# Substitutions in a minibinder against a CBS domain protein

The target, a CBS domain protein from Erysipelothrix (possibly one domain of it): MTTLNNINSKHLNEAPYTSIAFLLKPKGLIGYITNTASVRQALEKMRFHGYTAMPVITEDGQFYGTINEGDFLWYLIHEQITDMKDVEEVYLKDIMRHSWNPPVTIDVDLTYVLERILDQNFVPVVDDRNKFMGIITRKSVLMYYQDMNR

The starting binder, 64 residues in three helices: SLEEAKKLMAEINRLGWAAVKNGTSKKRYKKEEKALIKVLRKIDYLTPEELIKAYKEVIDLIKQ

Computed backbone of the complex, before any changes:
Amino acid sequence: MTTLNNINSKHLNEAPYTSIAFLLKPKGLIGYITNTASVRQALEKMRFHGYTAMPVITEDGQFYGTINEGDFLWYLIHEQITDMKDVEEVYLKDIMRHSWNPPVTIDVDLTYVLERILDQNFVPVVDDRNKFMGIITRKSVLMYYQDMNR
Amino acid sequence: SLEEAKKLMAEINRLGWAAVKNGTSKKRYKKEEKALIKVLRKIDYLTPEELIKAYKEVIDLIKQ
């Protein structure tokens, strides 16, 4: 049955000019961390915010990647680390995967974001110089379509 | 304050997508979009007070 996909495609095409800027959760209002931070610092920040995944940026504000709880888990297992004190000198740049949650630019149409949120809980957003601007969450997109159908 | 900035950004989200939903002119909310993006590009360089002022200006532009 392809009815659901056809309905979703039809609604997406009916709003081709929706700016993602208005769906953005900006950099200053979300939790993120620099790639020079330690694994311990990142874990503490993720626990504070209740995040399972978090954006990572460079010190000059460029998007570096997204880190998730699985990245920490597998690193700890591979290195046989059982004491968090042992990760004080381990940094995010040393353990991160880079390709699993690529960003979109701020000027893309909403349809590019919709394809991404099928697989990811949020999409990082950058400008034309790869400077991190914020994220768009699956929740925000779903709330948009909920109000659109009312 | 940060709390006030959050409230203003939430208001921008609501007003911006209402303007998109009502869709009377691409050029109209493209101006509002550009204004918001300009603020977002500067966010690292703005004090909390400057950010609040900038968000209020975007809200005023959307409401005009």
């Amino acid at each position: 049955m392809t009815t659901l996909n056809n309905i979703n495609s039809k609604h997406l095409n009916e709003a081709p000019y929706t700016s993602i800027a208005f769906l953005l959760k900006p950099k200053g209002l979300i939790g993120y961390i620099t790639n020079t931070a330690s694994v311990r610092q990142a874990l503490e920040k993720m626990r504070f915010h209740g995040y399972t995944a978090m954006p990572v940026i460079t010190e000059d504000g460029q998007f570096y990647g997204t880190i998730n709880e699985g990245d920490f888990l597998w690193y700890l297992i591979h290195e046989q680390i059982t004491d968090m004190k042992d990760v004080e000198e381990v940094y995010l740049k040393d353990i991160m995967r880079h390709s699993w949650n690529p960003p979109v630019t701020i000027d893309v149409d909403l349809t590019y974001v919709l394809e991404r949120i099928l697989d990811q809980n949020f999409v990082p957003v950058v400008d034309d110089r790869n400077k991190f601007m914020g994220i768009i969450t699956r929740k925000s997109v779903l709330m948009y379509y909920q109000d659109m159908n009312r | 304050s940060l709390e006030e900035a959050k409230k203003l950004m939430a208001e921008i989200n609501r007003l911006g997508w209402a303007a998109v939903k009502n869709g009377t002119s691409k050029k109209r909310y493209k101006k509002e979009e550009k204004a918001l993006i300009k603020v977002l590009r500067k966010i690292d360089y703005l004090t909390p007070e400057e950010l609040i002022k900038a968000y209020k200006e975007v809200i005023d532009l959307i409401k005009q």

The site centers on target residues Tyr17 to Leu29, including hydrophobic Phe22 and Leu23 and positively charged Lys25 and Lys27. It extends to an acidic loop (Asp127, Asp128) and a helix bearing Tyr144 and Asp147. The binder meets it with its first two helices. Every structure and binding effect described here is computed, not measured.

## Lys53 to Glu

Predicted binding after Lys53 to Glu is about the same. Neither side chain at this helix 3 position steadily contacts the target, which probably explains why charge reversal is tolerated. Only improvements are carried forward, so the starting design stays.

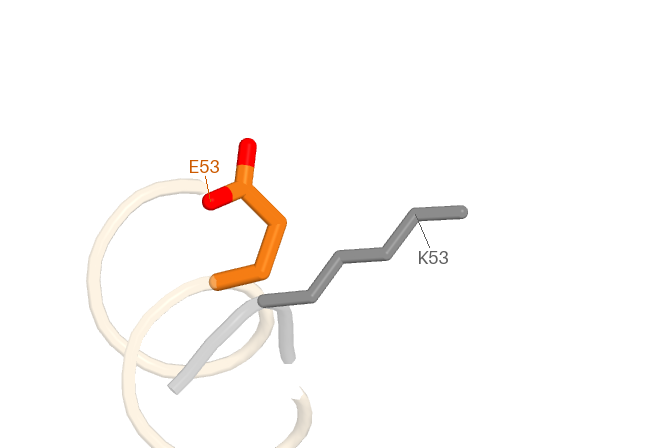
Lys53 to Glu, old side chain gray and new orange, with no target residue (otherwise blue) close enough to draw. Throughout, dashed lines are the polar contacts of just the one model drawn; a bond that most other predictions lack is treated as absent in the text.

## Gly16 to Val, Trp17 to Phe, Ile43 to Leu

These substitutions raise a flag for predicted affinity loss. Originally, Gly16 grazes target Phe22, Trp17 rests against target Leu23 and Tyr144, and Ile43 meets target Lys27. The variant cannot be placed reliably, so contacts cannot explain the loss.

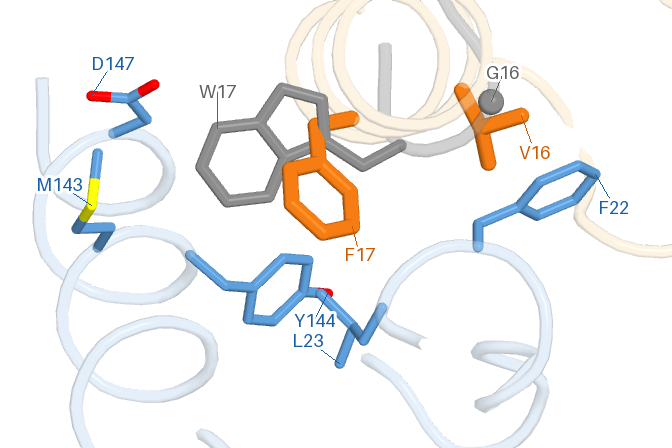
Trp17 to Phe and Gly16 to Val, overlaid on the earlier pose near target Phe22, Leu23 and Tyr144.

## Trp17 to His

The Trp17 to His variant is expected to bind about as well as the starting design. Histidine keeps the contacts with target Leu23 and Tyr144 and adds a hydrogen bond to Asp147, perhaps offsetting its smaller ring.

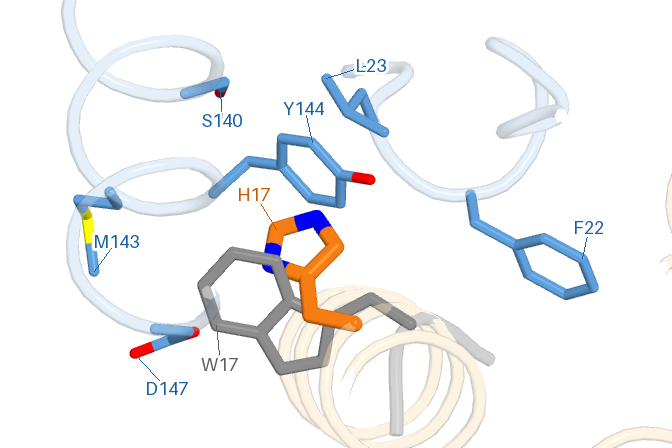
Trp17 to His beside target Leu23, Tyr144 and Asp147.

## Val20 to Ser, Glu33 to Phe, Arg41 to Met

The computed binding outlook for this trio is strongly negative. Beforehand, Val20 touches target Thr18, Glu33 hydrogen-bonds to target Ser19, and Arg41 forms salt bridges with target Asp127 and Asp128. Phenylalanine and methionine cannot replace those polar interactions, though without a reliable pose the cause stays uncertain.

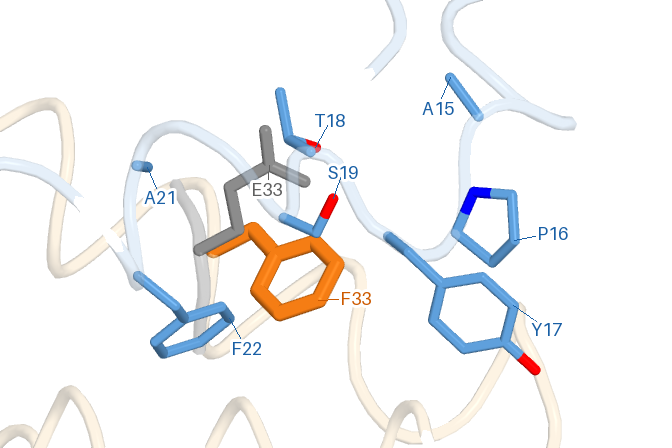
Glu33 to Phe near target Ser19 and Phe22.

## Asn13 to Glu

The verdict on Asn13 to Glu is greatly improved predicted binding. Asparagine, in helix 1, hydrogen-bonds to the backbone of target Phe22. Glutamate instead forms a salt bridge with target Lys25, hydrogen-bonds to Ser140 and lies against Leu23. The binder shifts, bringing its Trp17 against target Ser140 and Val141. Charge pairing plausibly drives the gain, and this becomes the best design so far.

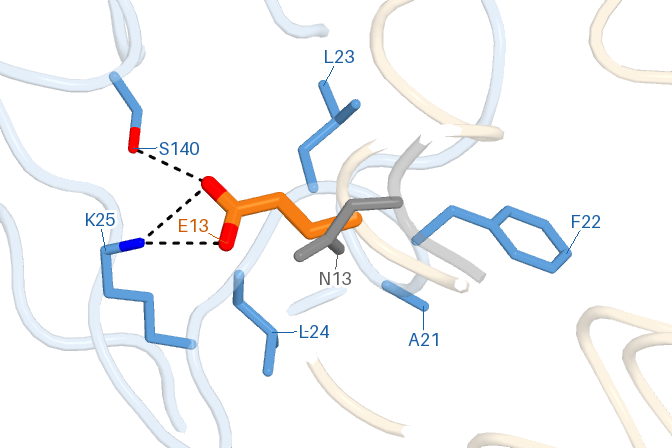
Asn13 to Glu among target Phe22, Leu23, Lys25 and Ser140.

## Lys7 to Glu, Glu13 to Gln, Arg14 to Lys

Modelled binding after these substitutions is far weaker than for the Glu13 design. Binder positions 7 and 14 have no steady target contact before or after. Glutamine hydrogen-bonds to the backbone of target Phe22 and Leu24 but loses the Lys25 salt bridge. Since it resembles glutamate in shape, the missing charge is the likeliest cause.

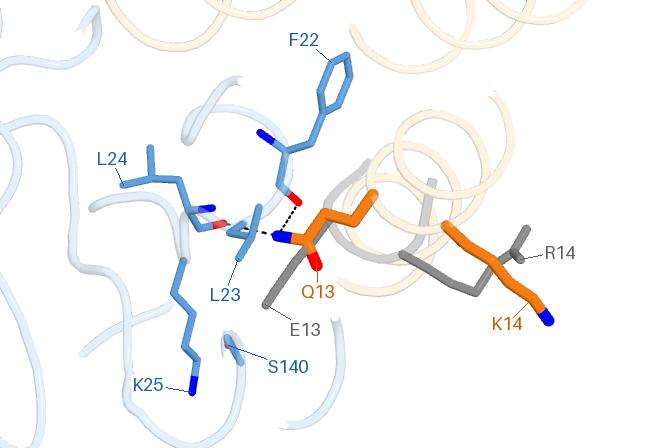
Glu13 to Gln and Arg14 to Lys, with target Phe22, Leu24 and Lys25.

## Glu13 to Phe, Ser25 to Leu, Glu32 to Val

This combination is flagged for a large predicted affinity loss. Phe13 lies against target Phe22, Leu23 and Leu24, giving up the polar links to Lys25 and Ser140 as the binder shifts. Binder loop position 25 loses a faint contact with target Pro16, while position 32 still meets target Phe22. Hydrophobic contact seems a poor exchange for the charge pair.

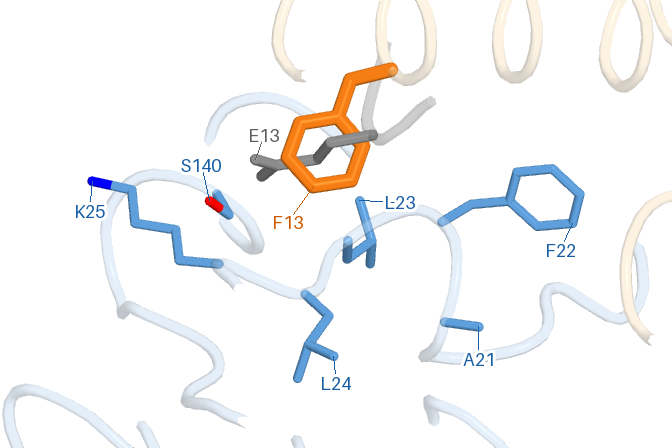
Glu13 to Phe beside target Phe22, Leu23, Leu24 and Lys25.

## Lys26 to Glu, Glu33 to Leu, Tyr55 to Leu

This variant is expected to bind far less tightly than the best design so far. Leu33 still touches target Ser19 and Phe22 but cannot hydrogen-bond to the serine. Binder position 26 loosens from that same serine, position 55 stays peripheral, and the pose moves. A weaker hold around target Ser19 may be responsible.

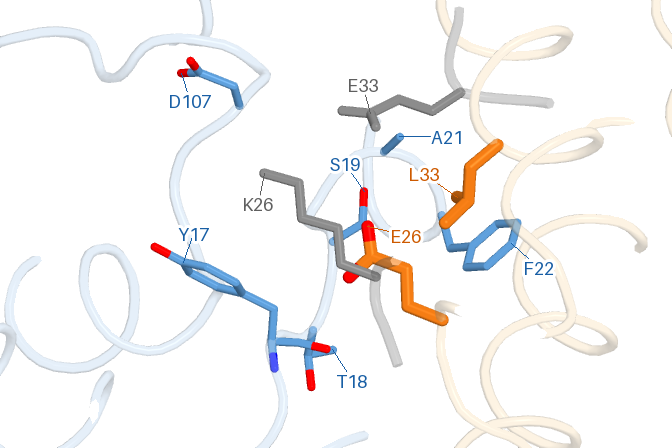
Glu33 to Leu and Lys26 to Glu near target Tyr17, Ser19 and Phe22.

## Lys26 to Glu, Glu32 to Tyr, Glu33 to Phe

The predicted binding outlook here is strongly negative. Of the replaced helix 2 residues, Lys26 meets target Ser19, Glu32 meets target Phe22, and Glu33 meets both. No dependable pose emerges, so losing the Ser19 hydrogen bond is only a possible explanation.

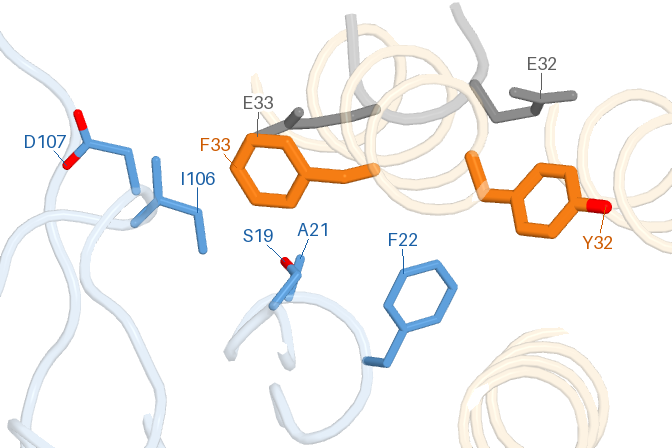
Glu33 to Phe and Glu32 to Tyr near target Ser19 and Phe22.

## Met9 to Tyr, Trp17 to Phe, Thr24 to Val

The computed verdict on these substitutions is much worse binding. Tyr9 keeps methionine's contacts with target Pro26 and Leu29 and adds hydrogen bonds to the target backbone. Phe17 gains target Met143 but loses Leu110, Ser140 and Val141, and binder loop position 24 loses its marginal contacts. The smaller ring may cost more than the new bonds supply, though the effects cannot be separated.

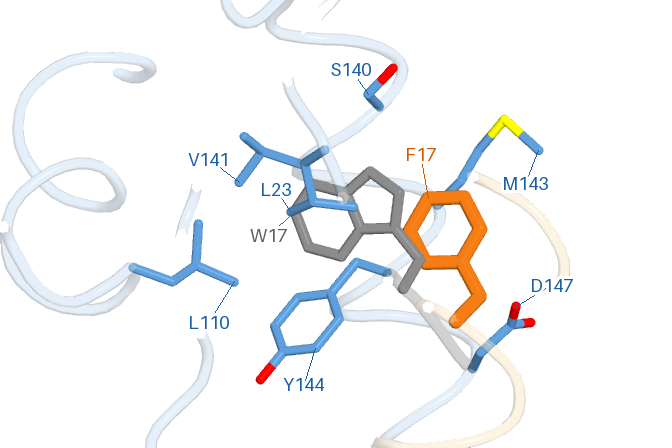
Trp17 to Phe among target Leu23, Leu110, Val141 and Tyr144.

## Glu13 to Ala, Lys21 to Leu, Arg41 to Trp

Predicted binding after these substitutions is far weaker. Each removes charge pairing: Glu13 with target Lys25, Lys21 with target Asp147, and Arg41 with target Asp127 and Asp128. In the shifted pose, Leu21 meets target Met148 while Ala13 and Trp41 only skim the surface, apparently too little compensation.

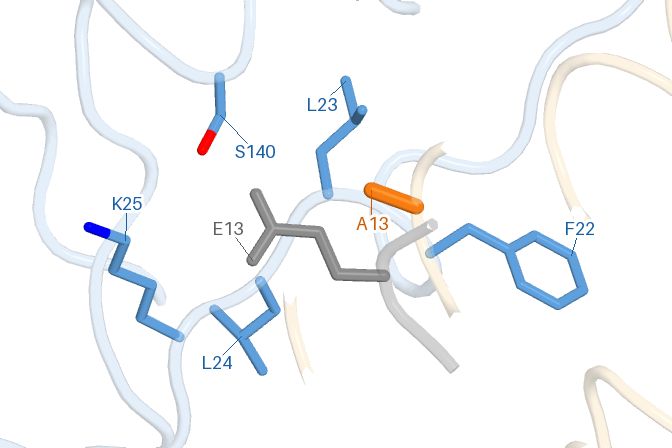
Glu13 to Ala near target Phe22, Lys25 and Ser140.

## Val20 to Phe

Val20 to Phe draws a flag for a large predicted affinity loss. Valine, in helix 1, nestles among target Leu23, Leu110 and Tyr144. Phenylalanine loses the Leu23 contact, and neighboring binder Lys21 loses its salt bridge to target Asp147. The ring is probably too bulky for this spot.

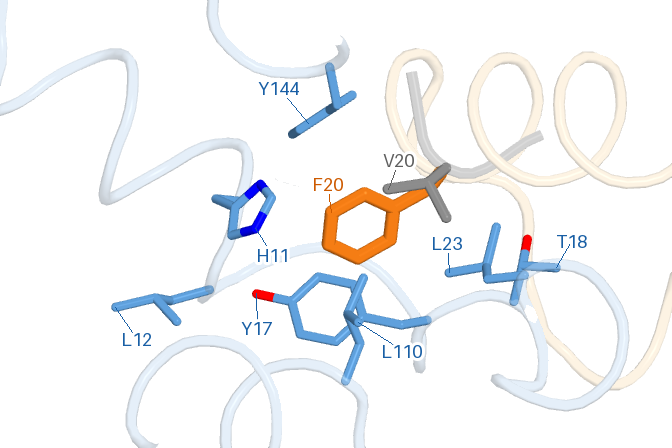
Val20 to Phe among target Leu23, Leu110 and Tyr144.

## Trp17 to Gln, Arg41 to Lys, Tyr55 to Ile

This variant is expected to bind less tightly than the best design so far. The binder moves, and Gln17 reaches only target Met143 and Tyr144, a smaller patch than tryptophan covers. Lys41 keeps its charge yet loses the salt bridges to target Asp127 and Asp128, suggesting that arginine's reach and forked tip matter. Binder position 55 has little contact either way.

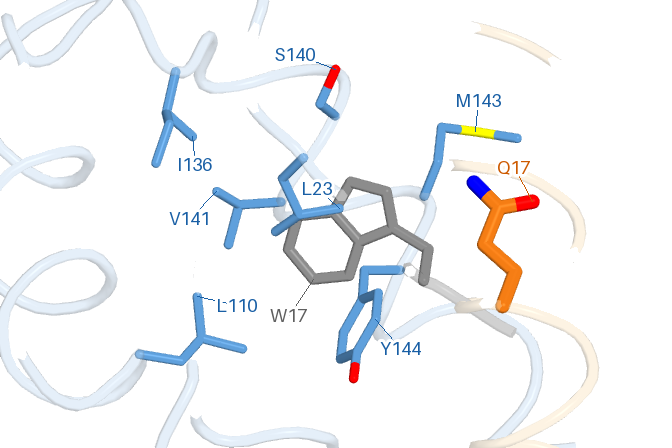
Trp17 to Gln with target Leu23, Met143 and Tyr144.

## Lys7 to Glu

The modelled binding outlook for Lys7 to Glu is neutral. Neither residue at this helix 1 position engages the target. That strengthens the inference that Glu13 to Gln caused the loss when the two appeared together.

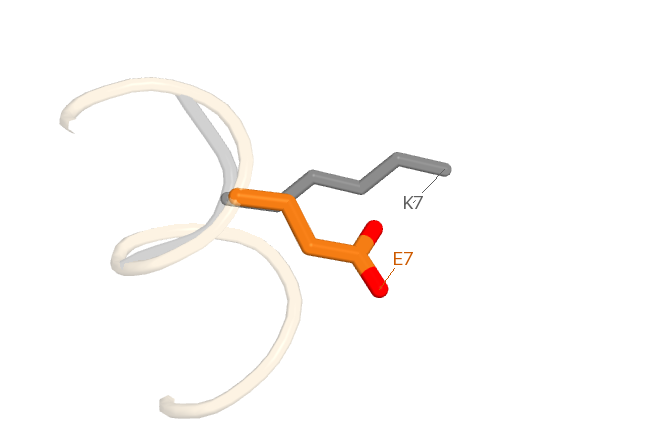
Lys7 to Glu, with no target residue near enough to draw.

## Lys6 to Val, Lys21 to Met, Glu33 to Ile

The verdict on this set is much worse predicted binding. Val6 preserves contact with target Leu29. Met21 trades the salt bridge to target Asp147 for contact with Tyr144, Tyr145 and Met148, and Ile33 drops the hydrogen bond to target Ser19. Either polar loss could contribute.

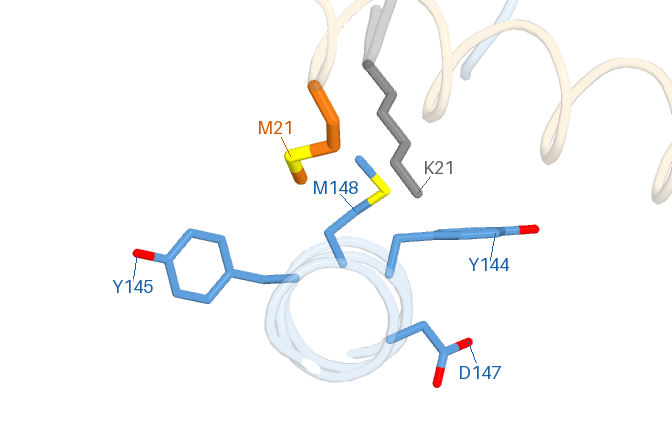
Lys21 to Met beside target Tyr144, Tyr145, Asp147 and Met148.

## Val58 to Trp

Computed binding after Val58 to Trp is far weaker. From helix 3, valine only brushes target Phe22, whereas tryptophan presses against it. Other contacts form too, but binder Lys6 loses target Leu29 and binder Glu13 loses target Leu23. The bulk may disturb how helix 1 sits, although the contacts do not clearly explain so large a loss.

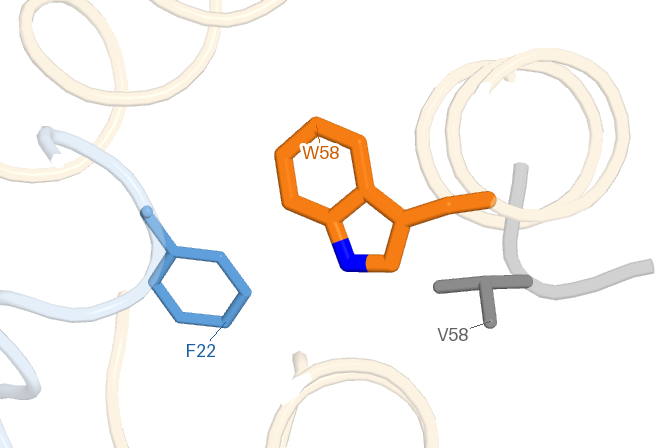
Val58 to Trp beside target Phe22.

## Arg14 to Lys, Glu32 to Tyr, Ile43 to Gln

This combination is flagged for a predicted affinity gain. Gln43, in helix 2, keeps isoleucine's contact with target Lys27 and adds hydrogen bonds to the backbone of Lys27, Gly28 and Met133. Binder position 14 remains out of contact, and position 32 eases away from target Phe22. As the pose shifts, Trp17 gains a hydrogen bond to the backbone of target Phe22, while Glu13 loses its bond to target Ser140.

An amide both donates and accepts hydrogen bonds, which suits exposed backbone, so Gln43 is a plausible contributor, but no variant isolates it. All three substitutions join Glu13 in the best design so far.

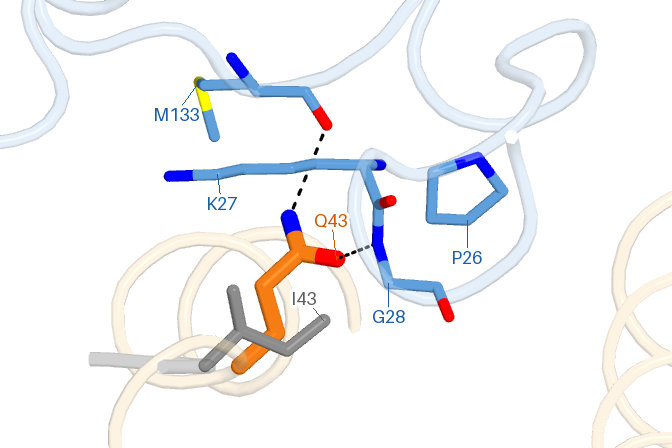
Ile43 to Gln among target Pro26, Lys27, Gly28 and Met133.

## Lys6 to Leu

The Lys6 to Leu variant is expected to bind about as well as the best design so far, and is not kept. Both side chains lean on target Leu29 from helix 1, suggesting that lysine's hydrocarbon stem already does what leucine can.

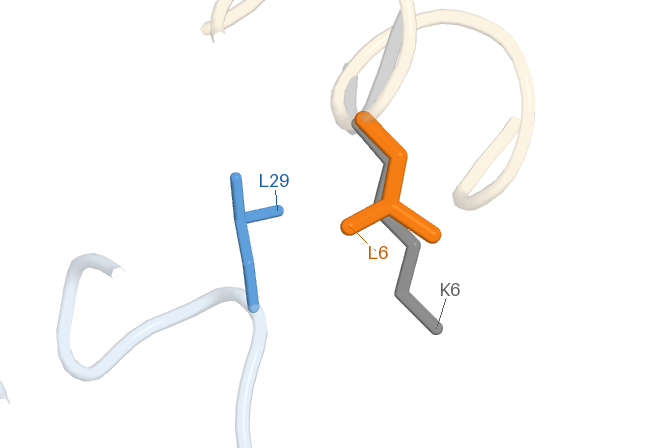
Lys6 to Leu beside target Leu29.

## The final design

The best design overall: SLEEAKKLMAEIEKLGWAAVKNGTSKKRYKKYEKALIKVLRKQDYLTPEELIKAYKEVIDLIKQ

It carries Asn13 to Glu, Arg14 to Lys, Glu32 to Tyr and Ile43 to Gln. It is predicted to bind far better than the start, with a confidently modelled interface.

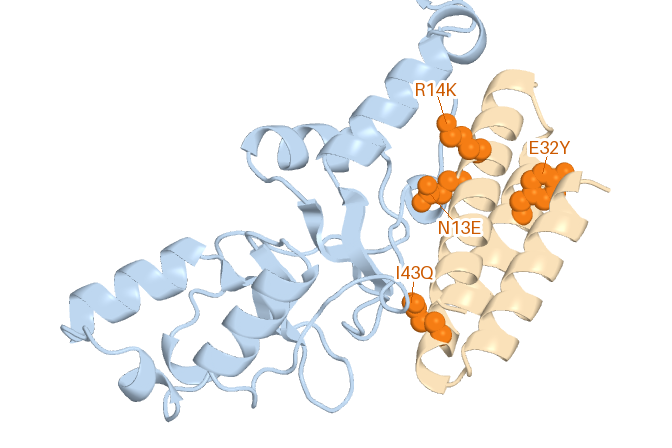
The final complex, target pale blue and binder pale orange, with the substituted side chains as orange spheres.

## What this target wants from a binder

The predictions most clearly favor glutamate at binder position 13, opposite target Lys25, and compact valine over a bulky ring at position 20. Position 17 suits tryptophan against the target's Tyr144 helix, though histidine is comparable in the starting design.

Combined substitutions point less directly to Glu33 for target Ser19, Arg41 for target Asp127 and Asp128, Lys21 for target Asp147, and Gln43 for the backbone around target Lys27. Binder Met9, Ile12, Leu36, Ile37 and Leu40 supply hydrophobic contact, and Asp44 pairs with target Lys27, but none is tested alone.

Binder positions 6, 7 and 53 tolerate the single substitutions tried. The predictions argue against swapping the interface's charged partners for hydrophobic residues, and against large aromatic side chains at positions 20 and 58.